The target was Mediator of RNA polymerase II transcription subunit 18, from Sordariales.

Target sequence: MPHEIFMTAIVPDGDATKARSVLTGVTETRERHRYTKIRYMQREDAAPKTLDKFKELGKEPRNPNAARWQELHQILLAQSYIVQERVDITPEVLSQKSGDPTAATTLAPTKQRTLRWDNFPDPKSDRIPAFLHQRRMLEIADRNVTNIMADAKFIPRSGALLESYHWWLNNIEYVLSKVHTIPVDAYSQETAIPDLDSATPLAHFWILEVRAQVDSKPELIQSGQDRLAQTQKRLLGVFEFKVFDRRAFDTRIMSRN

Starting minibinder: MLLKIKSVEPTKDGRKAIVEDEETGEEYEISAVKNDDGYFEATSYNAPEQIHFAAEDYLDKNR

Co-folded model of the target and the binder:
């Protein structure tokens, strides 16, 4: 199970184009413009046997994700979390929806989905820069994520359309993203394509996230922290990486009340 | 992750890359095709997003 080490900056809308130019220049790579539909999934409280599905998948040796499904089973036994079902939507597909609302536009059922679980971030340490956060995380890229989660009685409680620009350099990912809210009918059905004209920006800023995923060994975590700290120094004066309370990234579900 | 491209071979419509995570020894088979702008886009399933980016970046730089 990897750790994700990350740092975050706020980029006002008026600075977004400049931020993209800087990130392209710093990485010397092309930007990748993406839209991701995110369904925020929660287990139904009245279905305690739903986790048996993940245990069963974890025992299927032909499943390339068997170990990851087994890990997810153990995680969700210990604590309830919001998990994410993610699917990429091409800008062309979004444009077709906006141009003709009557078009038969649904996502292919076989299009790859990713299940993502993020742990509550690790406690702060005096030995780690205050702007760095780290958390255990799990990603399961599987064509059957939607069916598996439905069989396990997970339901979407909310959703978003994430607009993002991505860069990649030396195993560090740079993501400039903006969250758009979407209506219930766009996230309640896994094949629904959001109407971009109906999507509303959640805020008047972008989030820059600079991140690295490392195996959860102390020396690899330390190396990842050092690489991100060096990246922060390179970007000093361009982006201000904020010190957040780790509770801003809390994914845990508190039942009762 | 410490991703490296292990091999590339041509396909009917594009390229296929084998990406290795040197931290775990895991290997991923990534198929990619050129888009209208001439960049490679991954089309494979069952791989984390970072694996797709590593493959696309390598193929774009080693056309």
């Amino acid at each position: 199970m990897p750790h994700e080490i990350f740092m975050t900056a706020i980029v006002p809308d008026g600075d977004a184009t400049k931020a993209r130019s800087v990130l392209t220049g710093v990485t010397e790579t092309r930007e990748r413009h993406r839209y991701t539909k995110i369904r925020y999934m929660q287990r139904e409280d009245a279905a305690p046997k739903t986790l048996d599905k993940f245990k069963e998948l974890g025992k299927e040796p032909r499943n390339p994700n068997a170990a990851r499904w087994q890990e997810l089973h153990q995680i969700l036994l210990a604590q309830s979390y919001i998990v994410q079902e993610r699917v990429d939507i091409t800008p062309e597909v979004l444009s077709q929806k906006s141009g003709d609302p009557t078009a038969a536009t649904t996502l292919a059922p076989t299009k790859q989905r990713t299940l993502r679980w993020d742990n509550f971030p690790d406690p702060k340490s005096d030995r780690i820069p205050a702007f760095l956060h780290q958390r255990r995380m799990l990603e399961i890229a599987d064509r059957n994520v939607t069916n598996i989660m439905a069989d396990a009685k997970f339901i979407p409680r909310s959703g978003a359309l994430l607009e993002s620009y991505h860069w990649w350099l030396n195993n560090i990912e740079y993501v400039l993203s903006k969250v758009h809210t979407i209506p219930v009918d766009a996230y309640s059905q896994e094949t629904a394509i959001p109407d971009l004209d109906s999507a509303t920006p959640l805020a008047h800023f972008w989030i820059l996230e600079v991140r690295a995923q490392v195996d959860s060994k102390p020396e690899l975590i330390q190396s990842g922290q050092d690489r991100l700290a060096q990246t922060q120094k390179r970007l000093l004066g361009v982006f201000e990486f904020k010190v957040f309370d780790r509770r801003a990234f809390d994914t845990r579900i508190m039942s009762r009340n | 992750m410490l991703l490296k491209i292990k091999s590339v071979e041509p396909t009917k419509d594009g390229r296929k890359a084998i990406v290795e995570d040197e931290e775990t020894g895991e290997e991923y088979e990534i198929s990619a095709v050129k888009n209208d702008d001439g960049y490679f886009e991954a089309t494979s399933y069952n791989a984390p997003e970072q694996i797709h980016f590593a493959a696309e970046d390598y193929l774009d730089k080693n056309r």

None of these binders was made or tested, so all structures and binding effects are predictions.

## Mutant 1

Three binder residues changed: Phe40 to Ser in the fourth strand, and Phe53 to Lys and Lys61 to His in the helix. Their original contacts were unknown because the starting design could not be placed reliably on the target. The mutant was predicted to bind worse. Its placement was also uncertain, leaving no structural explanation.

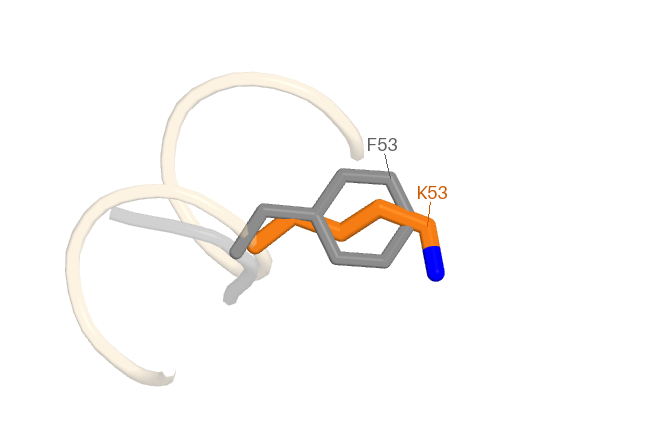
Phe53 to Lys, with the old binder laid onto the new pose, the old side chain gray and the new orange; target residues, blue in close-ups, are too distant to appear. Each close-up shows one of several predicted models, with close polar atoms joined by dashes; some don't hold up in repeat predictions, and the text doesn't count them.

## Mutant 2

Tyr39 to Ile altered a fourth-strand residue of the starting binder, again with no known partners. The modelled interaction got weaker, and no dependable binding position emerged to show why.

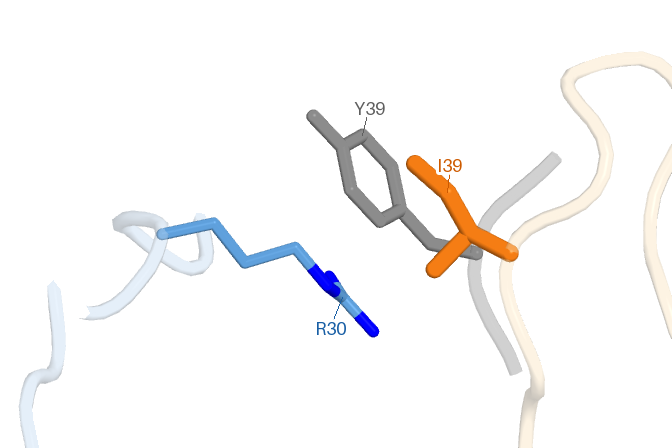
Tyr39 to Ile, with target Arg30.

## Mutant 3

Tyr45 to Glu put a negative charge in a binder loop whose contacts were undefined. The mutation was computed to be unfavorable relative to the start. Where the binder sat remained unclear.

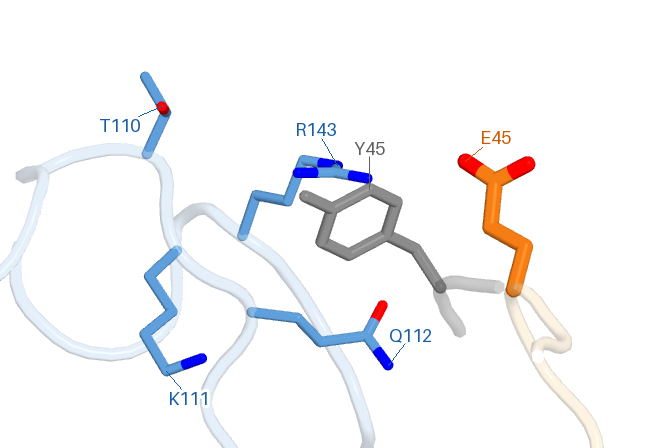
Tyr45 to Glu, with target Thr110, Lys111, Gln112 and Arg143.

## Mutant 4

The binder's helix, still without assigned contacts, received Gln50 to Glu, Phe53 to Glu and Ala55 to Val. This mutant was predicted to bind more weakly. It too lacked a trustworthy pose, and the starting sequence remained the best design so far.

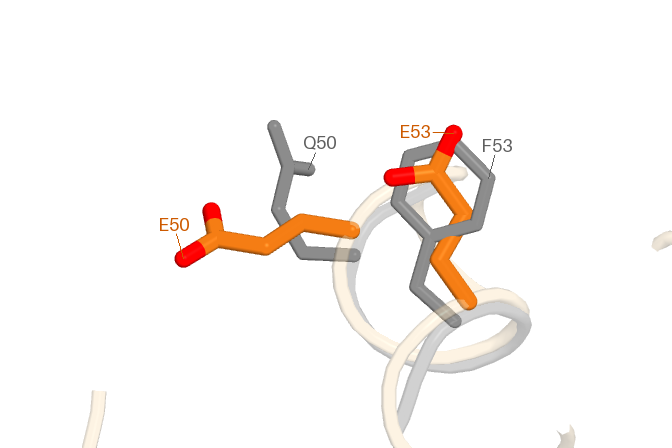
Phe53 to Glu and Gln50 to Glu, with the old binder laid onto the new pose and no target residue near enough to draw.

## Mutant 5

Asp57 to Asn removed a charge from the binder's helix, at another position with unknown partners. The mutant was predicted to bind far more tightly and became the best design so far.

The binder now had a defined pose. Its Asn57 rested against target Thr29 and hydrogen bonded to target Arg32 and the backbone of Trp168. Asn is about the size of Asp, but its amide can donate hydrogen bonds as well as accept them, which probably suited a site offering both an arginine and exposed backbone.

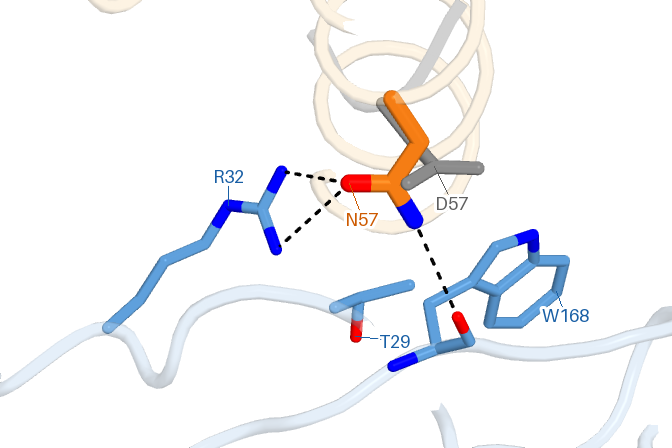
Asp57 to Asn, with target Thr29, Arg32 and Trp168.

## Mutant 6

Tyr45 to Glu was tried again, now with Asn57 in the binder. The loop tyrosine had only grazed target Gln112 and Arg143. The modelled interaction got much weaker, and the mutation was dropped.

Glu45 formed a salt bridge with target Arg143, while binder Ala54 lost its contact with target Trp168. The new ion pair may have come at the expense of the helix's fit, though these contacts hardly explain so large a loss.

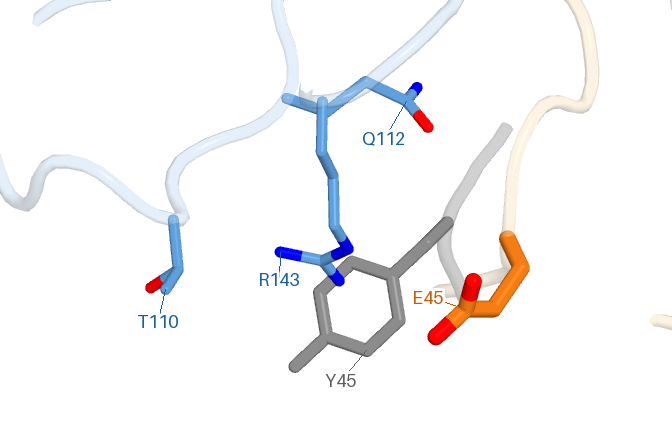
Tyr45 to Glu, with target Thr110, Gln112 and Arg143.

## Mutant 7

This mutant combined Phe40 to Trp, Tyr45 to Glu and Ala54 to Glu. In the binder, Phe40 had hydrogen bonded through its backbone to target Arg30, Tyr45 had brushed target Gln112 and Arg143, and the helix residue Ala54 had lain against target Trp168. The combination was computed to be favorable, and all three mutations were carried forward.

Trp40 kept the backbone bond, and Glu45 had no lasting partner. Glu54 packed against target Trp168 and Leu169 and hydrogen bonded to the target backbone at Asn170 and Asn171. The pose shifted: binder Gln50 reached target Asn171 and Ile172, while binder Met1 and Leu3 lost contacts. Glu54 was a plausible contributor, but this comparison could not separate the mutations.

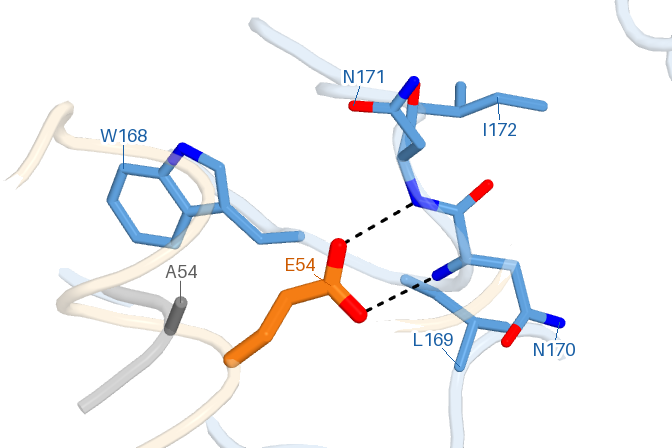
Ala54 to Glu, with target Trp168, Leu169, Asn170, Asn171 and Ile172.

## Mutant 8

Glu49 to Asp, Phe53 to Tyr and Glu54 to Ile all fell in the binder's helix. Glu49 had paired with target Arg34 near the like-charged Glu173, Phe53 had nestled against target Arg32, Arg34 and Trp168, and Glu54 had engaged the target from Trp168 to Asn171. The mutant was predicted to bind worse and was set aside.

Asp49 kept the salt bridge but approached target Asp88, and Tyr53 added hydrogen bonds to target Arg34 and His166. Ile54 scarcely reached target Trp168. As the pose moved, binder Met1 and Leu3 regained contacts and Gln50 lost its recent ones. Losing Glu54's hydrogen bonds may have outweighed the gains, although no mutation was isolated.

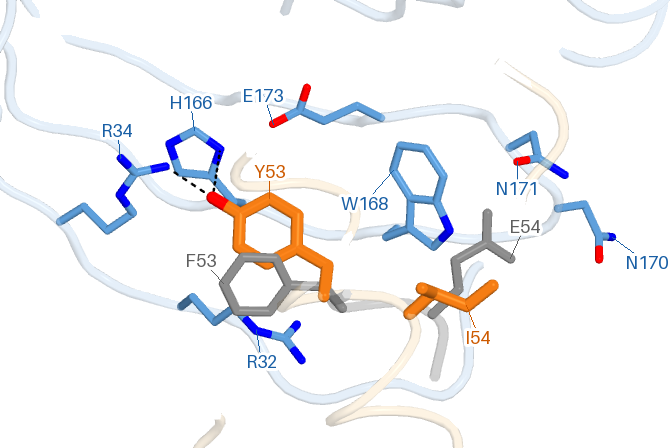
Phe53 to Tyr and Glu54 to Ile, with target residues including Arg32, Arg34, His166 and Trp168.

## Mutant 9

Glu54 to Phe changed only the binder residue that had touched target Trp168 and Leu169 and bonded to the neighboring backbone. The modelled interaction weakened, so Glu54 stayed.

Phe54 still lay against target Trp168. The binder shifted, restoring contacts through Met1 and Leu3 but separating Gln50 from target Asn171 and Ile172. A phenyl ring cannot replace glutamate's hydrogen bonds, which suggests that polar contacts mattered more here than hydrophobic bulk.

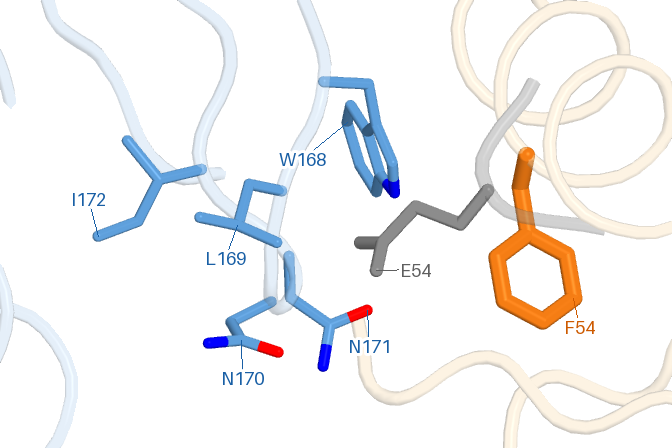
Glu54 to Phe, with target Trp168, Leu169, Asn170, Asn171 and Ile172.

## Mutant 10

Next came Glu49 to Tyr and Gln50 to Lys. Binder Glu49 had formed a salt bridge with target Arg34, while Gln50 had contacted target Trp168, Asn171 and Ile172, hydrogen bonding to the backbone of the last. The pair was computed to be strongly unfavorable and was discarded.

The binder could no longer be placed reliably. Removing an acid and adding a base may have been costly beside the target's arginines, but either mutation could have been responsible.

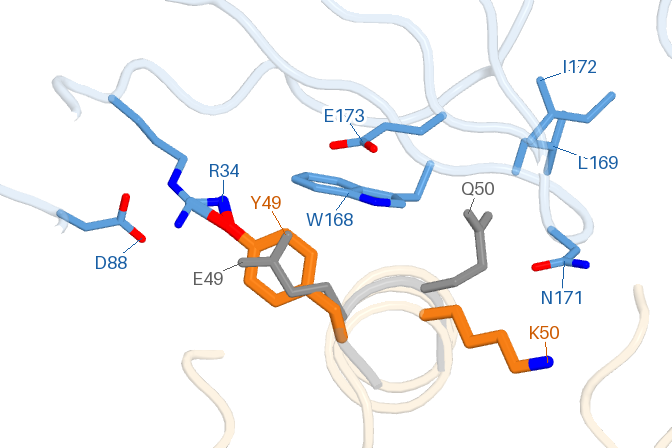
Glu49 to Tyr and Gln50 to Lys, with target residues including Arg34, Trp168, Asn171, Ile172 and Glu173.

## Mutant 11

Glu23 to Ala changed a binder loop residue that had leaned on target Leu220, and Glu56 to Leu replaced a helix residue that had formed salt bridges with target Arg30 and Arg32. The mutant was predicted to bind far worse, and neither mutation was kept.

No credible pose remained. Leucine cannot balance the arginines' charge, a likely cause, though the loop mutation may have contributed.

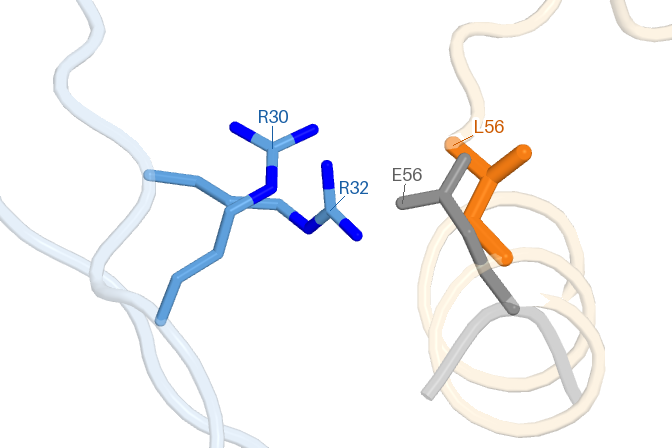
Glu56 to Leu, with target Arg30 and Arg32.

## Mutant 12

Glu45 to Tyr, Glu54 to Ala and Asn57 to Asp restored three original binder residues. Glu45 had lacked a stable partner, Glu54 had engaged target Trp168 through Asn171, and Asn57 had contacted target Thr29, Arg32 and Trp168. The modelled interaction got far weaker, leaving mutant 7 as the best design so far.

In a shifted pose, Tyr45 touched target Gln112, and both Ala54 and Asp57 sat against target Trp168 without their predecessors' hydrogen bonds. Those missing bonds probably mattered, consistent with the single mutations in mutants 5 and 9.

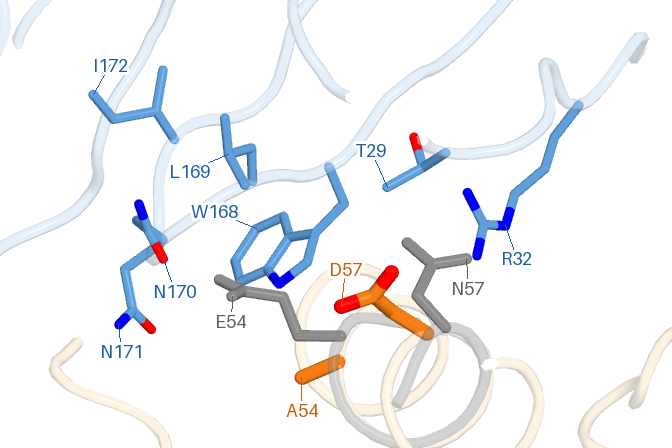
Glu54 to Ala and Asn57 to Asp, with target residues including Thr29, Arg32, Trp168, Asn170 and Asn171.

## Mutant 13

Ala17 to Val, in the binder's second strand, accompanied Glu49 to Pro. Ala17 had made no persistent target contact, whereas Glu49 had paired with target Arg34 close to Glu173. The mutant was predicted to bind better and became the best design so far.

Val17 also lacked a steady partner, and Pro49 only skimmed target Arg34. The pose shifted, bringing binder Met1 to target Gln213 and binder Leu3 to target Trp168. Meanwhile, binder Gln50 left target Asn171 and Ile172, and binder Glu54 stopped packing against Trp168. Proline may have helped by avoiding the nearby like charges that both Glu and Asp had met, but Val17 could also have acted through the binder's fold.

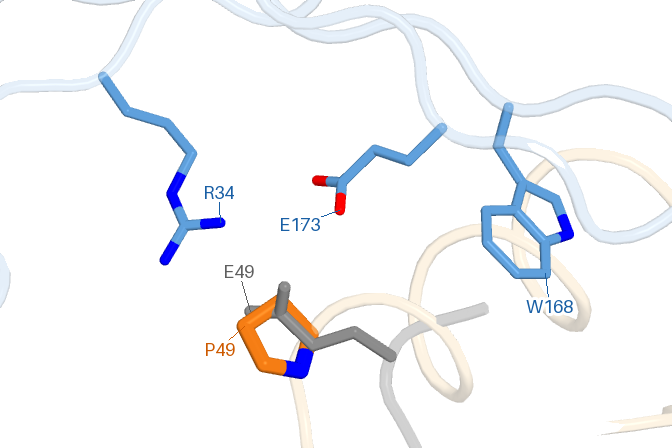
Glu49 to Pro, with target Arg34, Trp168 and Glu173.

## Mutant 14

Glu56 to Gln neutralized the binder side chain that had bridged target Arg30 and Arg32. This mutant was predicted to bind much more weakly and was not retained.

Its position on the target became uncertain. Because Gln nearly matches Glu in shape, the negative charge itself was probably what this site required, in keeping with mutant 11.

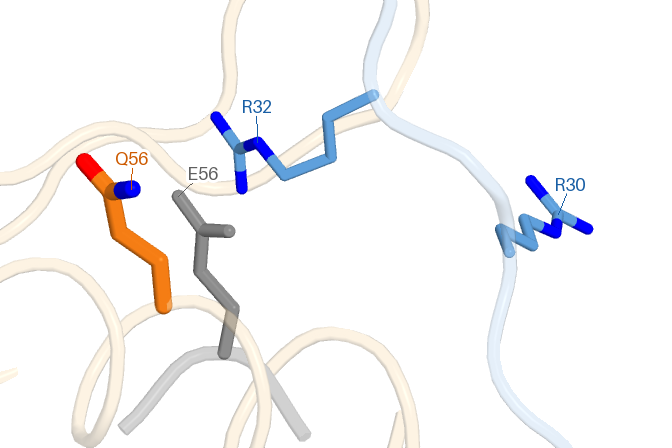
Glu56 to Gln, with target Arg30 and Arg32.

## Mutant 15

One helical turn farther along the binder, Asp60 to Ile replaced another salt-bridge partner of target Arg30. The mutation was computed to be highly unfavorable and was dropped.

Ile60 found no stable contact with the target. The lost ion pair was the likely cause, suggesting that binder Glu56 alone was not enough at this basic patch.

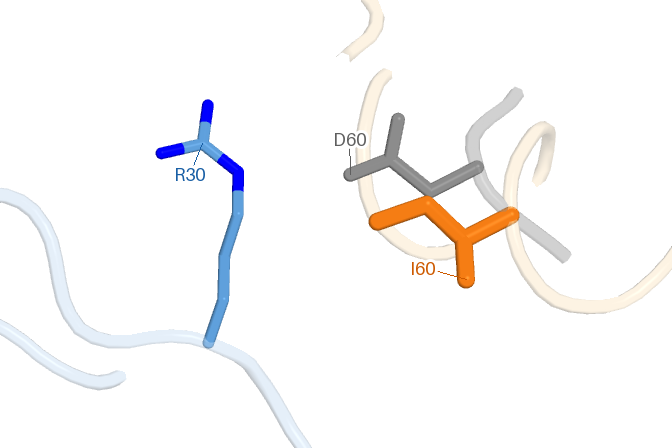
Asp60 to Ile, with target Arg30.

## The final design

Mutant 13 was the best overall and was predicted to bind far better than the start, with a confidently modelled interface. It carried Ala17 to Val, Phe40 to Trp, Tyr45 to Glu, Glu49 to Pro, Ala54 to Glu and Asp57 to Asn.

Final sequence: MLLKIKSVEPTKDGRKVIVEDEETGEEYEISAVKNDDGYWEATSENAPPQIHFEAENYLDKNR

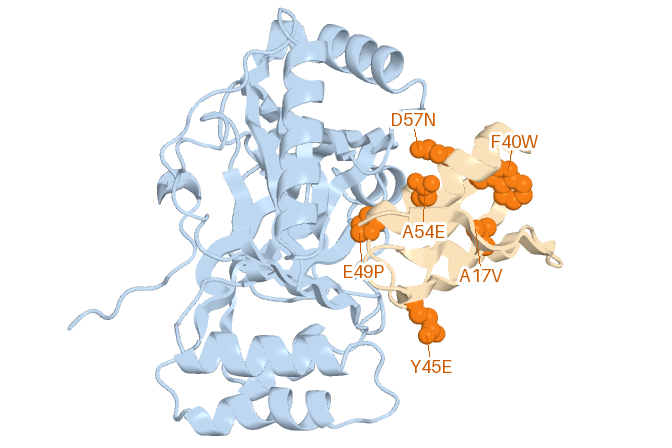
The whole final complex, with the target pale blue, the binder pale orange and side chains that differ from the start as orange spheres.

## What the predictions favored

The predictions favored a binder helix matched to the target's arginines and the surface around its Trp168. On the binder, that meant acids at positions 56 and 60, facing target Arg30 and, for Glu56, Arg32 as well. Position 57 called for the neutral amide of Asn. Glu was preferred at 54, where it ultimately hydrogen bonded to target Trp168.

Other contacts were never tested singly. Binder Phe53 laid its aromatic ring against target Arg32, Arg34, His166 and Trp168, and binder Gln50 touched Trp168 and hydrogen bonded to target Glu173. Outside the helix, binder Met1 and Leu3 also covered Trp168, binder Tyr39 and the Trp40 backbone met target Arg30, and binder Glu23 and Glu26 reached target Asp215 and Arg68, respectively.

The predictions argued against neutralizing binder positions 56 or 60, placing Asp at 57, or putting a hydrophobic side chain at 54. They did not reward negative charge everywhere: Glu45 on its own was unfavorable despite its salt bridge, and Glu49 was dispensable. The favored binder paired its acids with target Arg30 and Arg32 and offered both packing and hydrogen bonds around target Trp168.